The target is a GIY-YIG domain-containing protein from Spirosomataceae, possibly just one domain of it.

Target sequence: MSMKHYVYILYSSSILKYYIGESAFPVERLIEHNEGRRQKAFTKQTSDWQTFLLIECDNRAKALKIEKKIKSMKSTKYIQNLKKYPEMVDKLQLL

Starting minibinder: DEEEDEEEIRSLFRSLLRFARYKGSRRFEKRLRNISKRYDFSKMSKSEYKAVLQEFIDALKKEFSDSVAISIIKLLERFLRRLQ

This is the structural model for those sequences.
């Protein structure tokens, strides 16, 4: 019924940075970030962005809440743990 | 949902064409356009949707081996598995 939405976390090994975003179309968004077509300059720093983690959400509102929560932690260790411990992602779905 | 699948495949096709232009690969663009000639993206069965995703994956694998292309391939393979 409702369109799925995703929180995506990208990683660049050339600059050792993570990027967090949301989209209904995460493949298209990955391509855009690597092209450098996104207005925000952060991902334009490099063109080796790879998907680190993809979190499927029931709708955009949930994806926005989860994106904001992950960004608010300001912690690369937290991001790494989201991949290691699926129960942490499950907890985020309860927001 | 057929409407979500149709929108997803059209959005994906447009994005892959942009990727082809960004990479400067006329050969990849030609592969994509040949795929689009064999299907009607506005009217696709589930099996046709799976077939198109597999054709996009195969075309990417034939043309590219860099880490970004591999990430695109892995995402598409994940979506294909979801449809099983």
């Amino acid at each position: 019924m409702s369109m799925k939405h995703y929180v995506y976390i990208l990683y660049s090994s050339s600059i050792l940075k993570y990027y967090i975003g949301e989209s209904a179309f995460p493949v298209e968004r990955l391509i855009e970030h690597n092209e450098g077509r996104r207005q925000k300059a952060f991902t334009k720093q490099t063109s080796d962005w790879q998907t680190f983690l993809l979190i499927e959400c029931d709708n955009r509102a949930k994806a926005l809440k989860i994106e904001k929560k992950i960004k608010s932690m300001k912690s690369t260790k937290y991001i790494q743990n989201l991949k290691k411990y699926p129960e942490m992602v499950d907890k985020l779905q309860l927001l | 949902d057929e409407e979500e699948d149709e929108e997803e495949i059209r959005s994906l096709f447009r994005s892959l064409l942009r990727f082809a232009r960004y990479k400067g690969s006329r050969r990849f663009e030609k592969r994509l356009r040949n795929i689009s000639k064999r299907y009607d993206f506005s009217k696709m069965s589930k099996s046709e949707y799976k077939a198109v995703l597999q054709e996009f994956i195969d075309a990417l694998k034939k043309e590219f081996s860099d880490s970004v292309a591999i990430s695109i391939i892995k995402l598409l393979e994940r979506f294909l598995r979801r449809l099983q």

Every structure and binding outcome here is a computational prediction, and none comes from an assay.

## S71G

Binder S71, on helix 4, rests against target Q50 and hydrogen-bonds to the backbone of target T51. Would you expect S71G to loosen the binder's hold?

Yes, the predicted hold is far looser, and no reliable pose emerges. Glycine has no hydroxyl to offer and makes helices floppier, either of which could explain the loss.

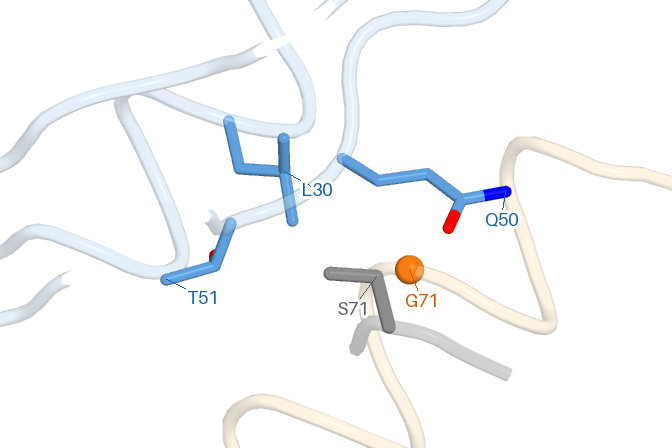
S71G beside target L30, Q50 and T51, with the old side chain in gray, the new one in orange and the target's residues in blue. Dashes in these pictures mark polar contacts in a single prediction; only those that persist from model to model count as bonds in the text.

## S71H

S71H replaces the same serine, by target Q50 and T51, with a ring that can also hydrogen-bond. Where does it stand against the running best, still the starting design?

Far behind in predicted binding, again without a trustworthy pose. Taken with glycine, this suggests the site needs a hydrogen-bonding group in a very small package.

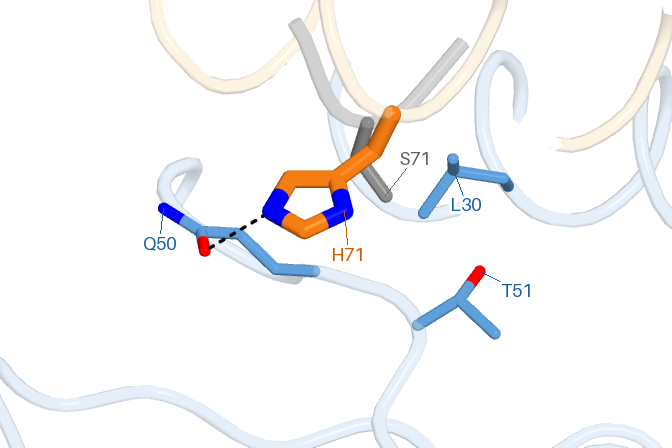
S71H with target L30, Q50 and T51.

## D1S

The binder's first residue, a loop aspartate, only grazes target M1. Does D1S improve binding?

Yes, predicted binding improves, and this variant becomes the running best. The serine makes no lasting contact with the target, so the contacts don't explain the gain.

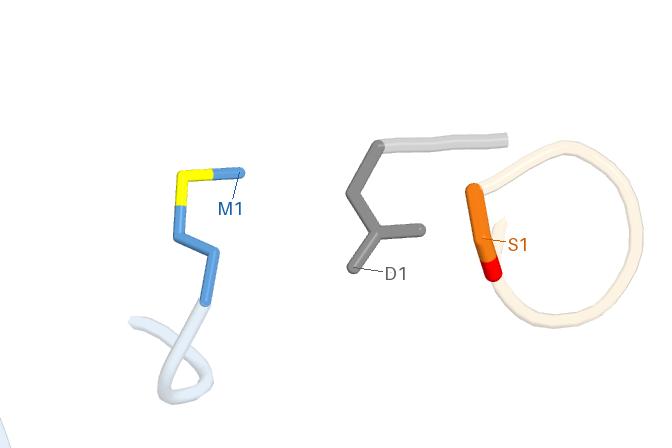
D1S near target M1.

## L76A

In the running best, L76 on binder helix 4 leans on target V27. Is L76A an upgrade?

No, it's a big predicted downgrade. Alanine has no stable target contact, and binder L12 loses a backbone hydrogen bond with target E28, though binder R18 gains a salt bridge to target E32. The shorter side chain probably leaves a gap in the hydrophobic packing.

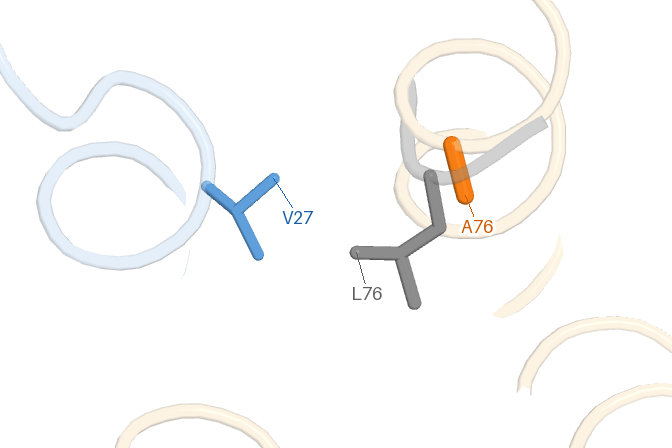
L76A with target V27.

## S67P

Binder S67, on helix 4, sits against target Q50. What would you anticipate from S67P?

Essentially no change in predicted binding, so the serine stays. Proline touches Q50 too. It often disrupts helices, but this position lies near the start of one, where its ring is likely easier to accommodate.

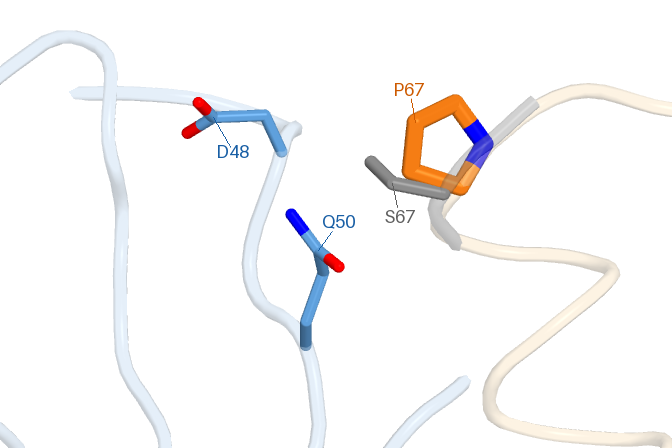
S67P with target D48 and Q50.

## S15E

On binder helix 1, S15 lies against target E28. Will S15E let the binder engage more strongly?

No, much less strongly, the prediction says. The glutamate still touches E28 and forms a salt bridge with target R37, but it also comes close to the negative charge of target E32. Binder L12 loses target V27, and binder R18 loses its salt bridge to target E35. Repulsion from this acidic patch probably outweighs the new pairing.

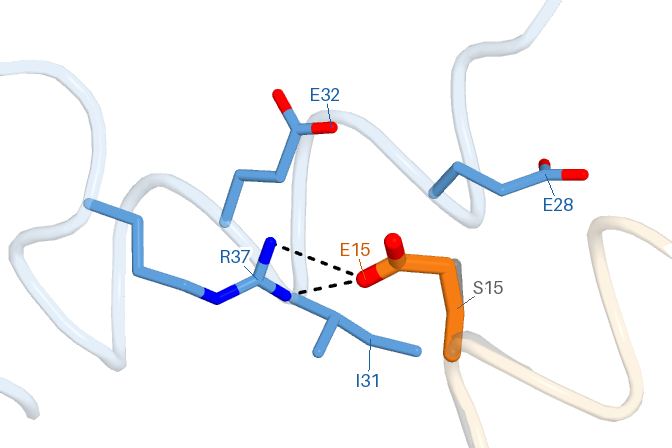
S15E among target E28, I31, E32 and R37.

## R82L

Binder R82, late in helix 4, forms a salt bridge with target E56. Would you expect R82L to weaken the grip?

Yes, the modelled grip is far weaker. Leucine still reaches E56 but cannot pair with its charge, and a greasy side chain is likely a poor partner for that carboxylate.

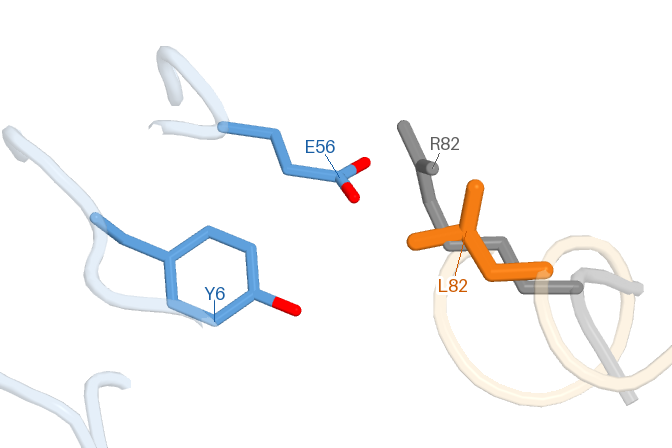
R82L with target Y6 and E56.

## S11N

Binder S11, on helix 1, hydrogen-bonds to target E28. Where does S11N land relative to the running best?

Ahead in predicted binding, making D1S/S11N the running best. Asparagine keeps the hydrogen bond while nestling against target F25 and E28. Elsewhere, binder E4 gains a hydrogen bond to the backbone of target M3, binder E7 touches M3, and binder R18 pairs with target E32, although binder L12 loses its backbone hydrogen bond with E28. The longer amide seems to fill the space better while staying polar.

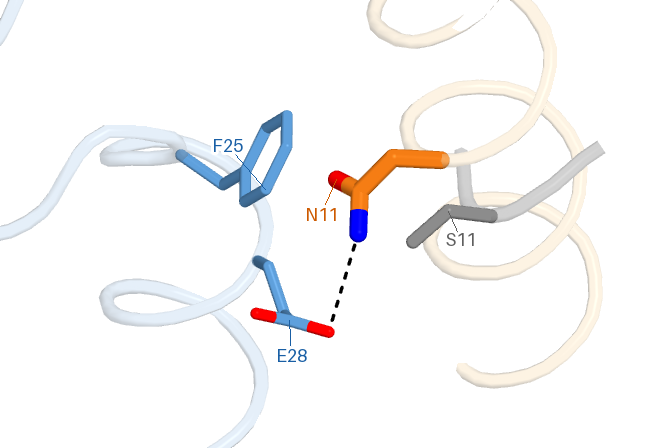
S11N with target F25 and E28.

## F79H

Binder F79, on helix 4, presses against target Y6 and L54. Does F79H bind better?

No, computed binding declines sharply. Histidine leaves both partners for target F25. Binder Y22 picks up target S47, but binder E4 and E7 lose contacts with target M3, and binder N11 slips off F25. A smaller, more polar ring probably suits this hydrophobic patch poorly.

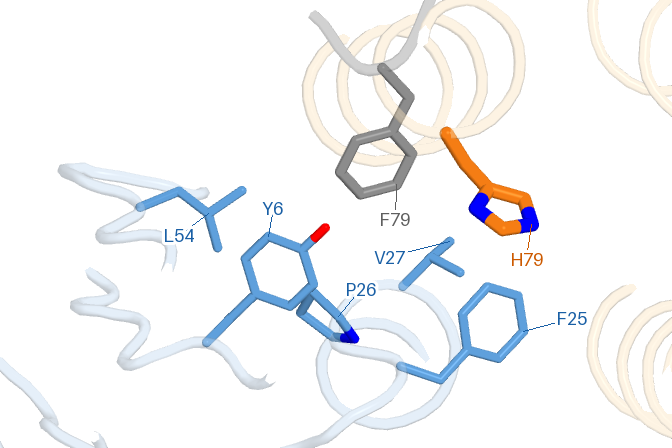
F79H among target Y6, F25, P26, V27 and L54.

## K74I

Binder K74 is on helix 4 but has no persistent contact with the target. Is K74I an upgrade?

No, it's a steep predicted downgrade. Isoleucine makes no lasting contact either, yet the pose shifts. Binder R14, S15 and R18 settle onto target F25, V27 and I31, respectively, while binder E4 and N11 lose their hydrogen bonds to the target. Local contacts don't explain this, though isoleucine may disturb the binder's own helix.

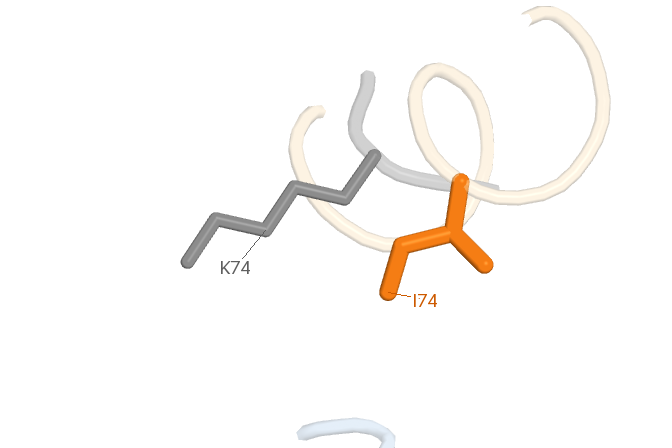
K74I, with no target residue close enough to draw.

## L75Y

Binder L75, in the middle of helix 4, fits against target V27, T51 and L54. What would you anticipate from L75Y?

A large decline in predicted binding. Tyrosine keeps V27 and L54 and reaches target Y6 and P26, but gives up T51. Binder V68 and S71 also lose target D48 and Q50, respectively. The bulky ring appears to reseat the helix at its neighbors' expense.

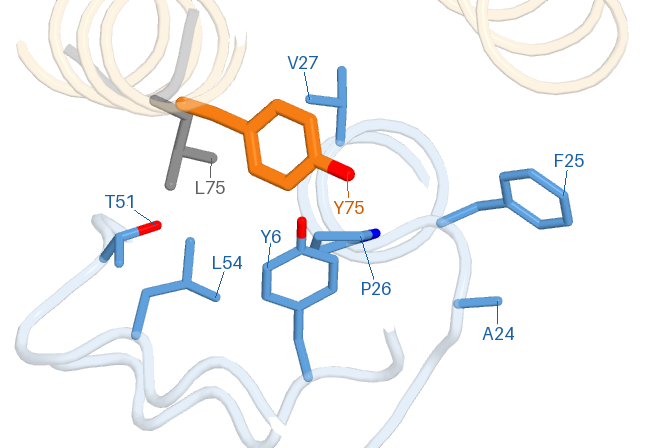
L75Y among target Y6, A24, F25, P26, V27, T51 and L54.

## R78F

Binder R78, on helix 4, lies along target L54 and hydrogen-bonds to its backbone. Will R78F engage the target more strongly?

No, it's predicted to engage less strongly. Phenylalanine keeps the packing on L54, but its ring cannot make that hydrogen bond, and binder R82 loses its own to target Y6. Those polar links are probably worth more than a new contact between binder L75 and target L30.

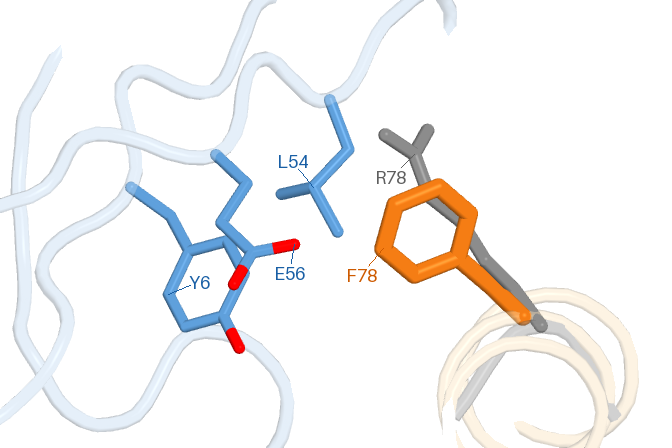
R78F with target Y6, L54 and E56.

## L75N

L75N puts an amide of similar size where the binder's leucine meets target V27, T51 and L54. Would you expect it to loosen the hold?

Yes, the predicted hold loosens greatly, and the binder finds no convincing pose. Burying a polar group against these mostly hydrophobic neighbors is likely costly.

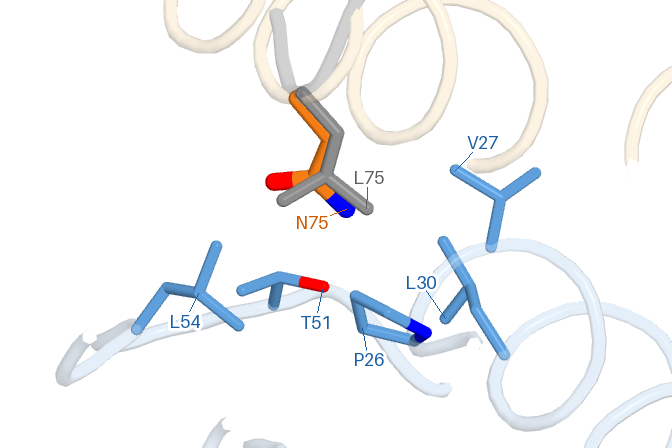
L75N laid onto the earlier design's pose, with target P26, V27, L30, T51 and L54.

## L12V

From helix 1, binder L12 reaches across to target V27. Where does L12V stand against the running best?

Behind it in predicted binding. Valine makes no consistent target contact, though binder L75 picks up target L30. Still hydrophobic but one carbon shorter, valine seems simply to lack the reach.

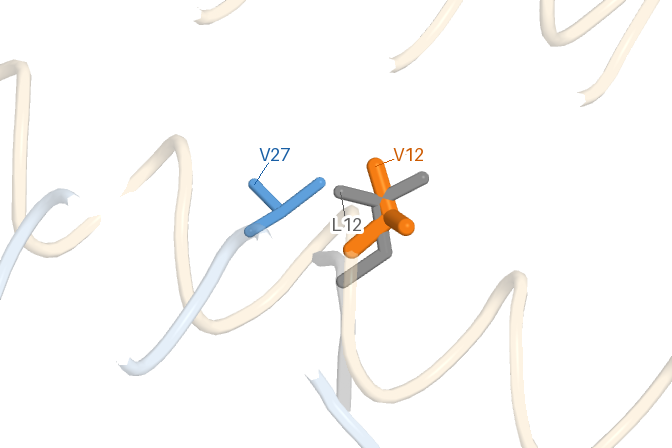
L12V with target V27.

## V68F

Binder V68, early in helix 4, tucks against target N34 and D48. Does V68F improve binding?

No, predicted binding falls a long way. The ring keeps N34 and trades D48 for target L30 and I31. Meanwhile binder Y22 and E4 lose their hydrogen bonds to the backbones of target N34 and M3, respectively, and binder S67 leaves target Q50. Phenylalanine probably needs more room than this corner offers.

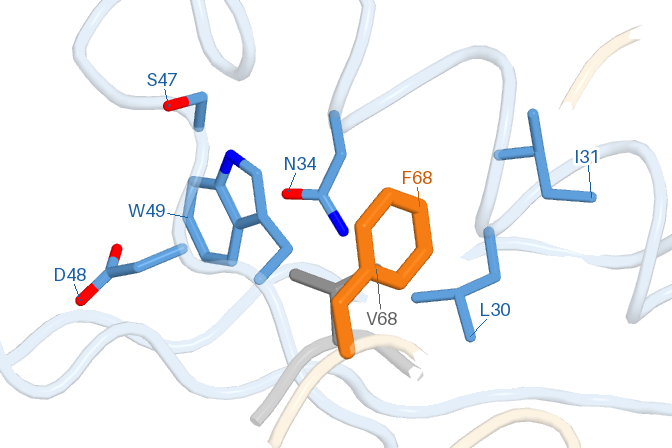
V68F among target L30, I31, N34, S47, D48 and W49.

## F79L

F79L swaps the binder ring that rests on target Y6 and L54 for a branched hydrophobic side chain. Is it an upgrade?

No, it's a major predicted downgrade. Leucine only brushes target Y6 and V27, and binder Y22 loses its hydrogen bond to target N34. Alongside histidine, this suggests the site wants a side chain that is both large and nonpolar.

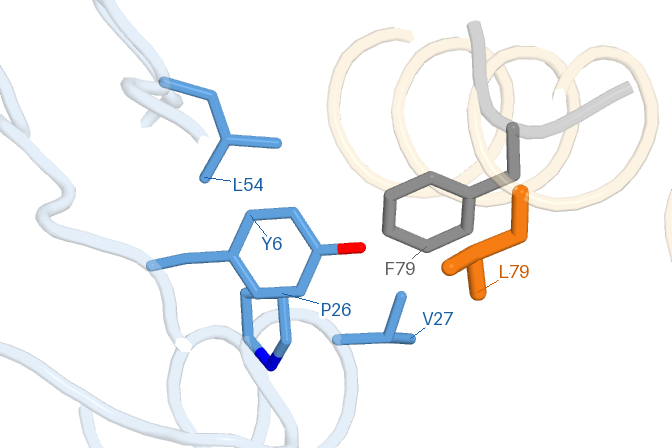
F79L with target Y6, P26, V27 and L54.

## I72T

Binder I72, on helix 4, makes a hydrophobic contact with target I31. What would you anticipate from I72T?

A sharp decline in computed binding. Threonine loses I31 and merely skims target V27 and L30. Binder E4 and N11 lose their hydrogen bonds to the target, and binder E7 leaves target M3. Threonine is branched like isoleucine, but probably too short and polar for this spot.

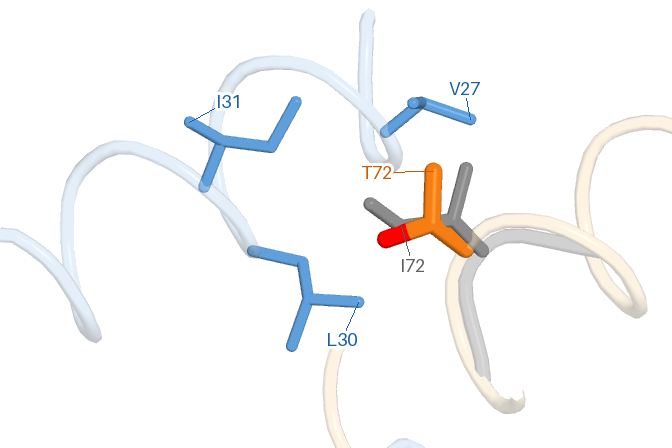
I72T with target V27, L30 and I31.

## L75G

L75G removes the binder side chain that meets target V27, T51 and L54. Will the binder engage more strongly?

No, far less strongly in the prediction, with no dependable pose. Glycine presumably leaves a hole and loosens the helix. Together with tyrosine and asparagine, it points to a site that needs a medium-sized hydrophobic residue.

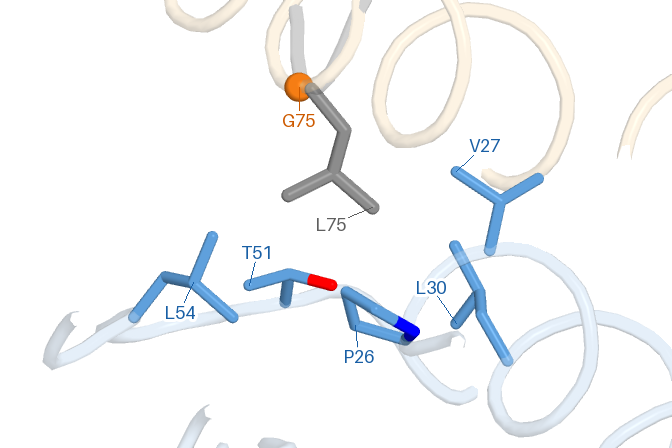
L75G laid onto the earlier design's pose, with target P26, V27, L30, T51 and L54.

## What this target wants

The best design overall is D1S/S11N, which has a confidently modelled interface and is predicted to bind better than the start.

Final sequence: SEEEDEEEIRNLFRSLLRFARYKGSRRFEKRLRNISKRYDFSKMSKSEYKAVLQEFIDALKKEFSDSVAISIIKLLERFLRRLQ

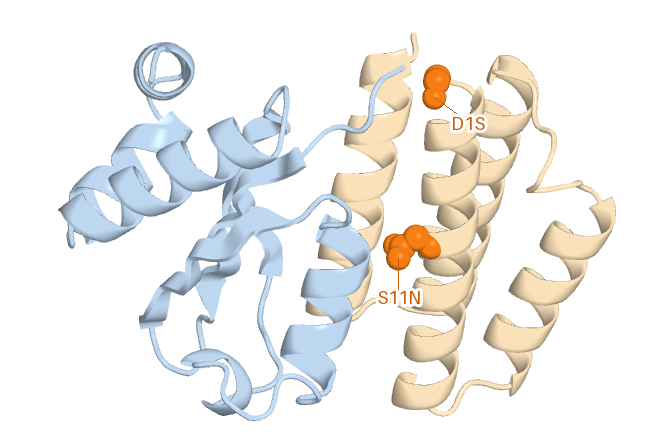
The whole final complex, with the target in pale blue, the binder in pale orange and the side chains changed from the start as orange spheres.

The predictions favor a closely fitted hydrophobic center built from binder helices 1 and 4. That means leucines at 12, 75 and 76 around target V27, isoleucine at 72 against target I31, phenylalanine at 79 on target Y6 and L54, and a compact valine at 68 by target N34 and D48.

Around that center, they favor polar side chains of the right length: serine at binder position 71 for the backbone of target T51, asparagine at 11 for target F25 and E28, and arginines at 78 and 82 for the backbone of target L54 and the charge of target E56. Binder R18 and Y22, never mutated here, add salt bridges to target E32 and E35 and a hydrogen bond to the backbone of target N34.

The predictions argue against shrinking the hydrophobic residues or making them polar, crowding binder positions 68, 71 or 75 with rings, trading the helix 4 arginines for greasy side chains, and placing an acid at 15. Position 67 tolerates proline. Even residues with little or no target contact can matter, since the predictions prefer serine to aspartate at binder position 1 and lysine to isoleucine at 74.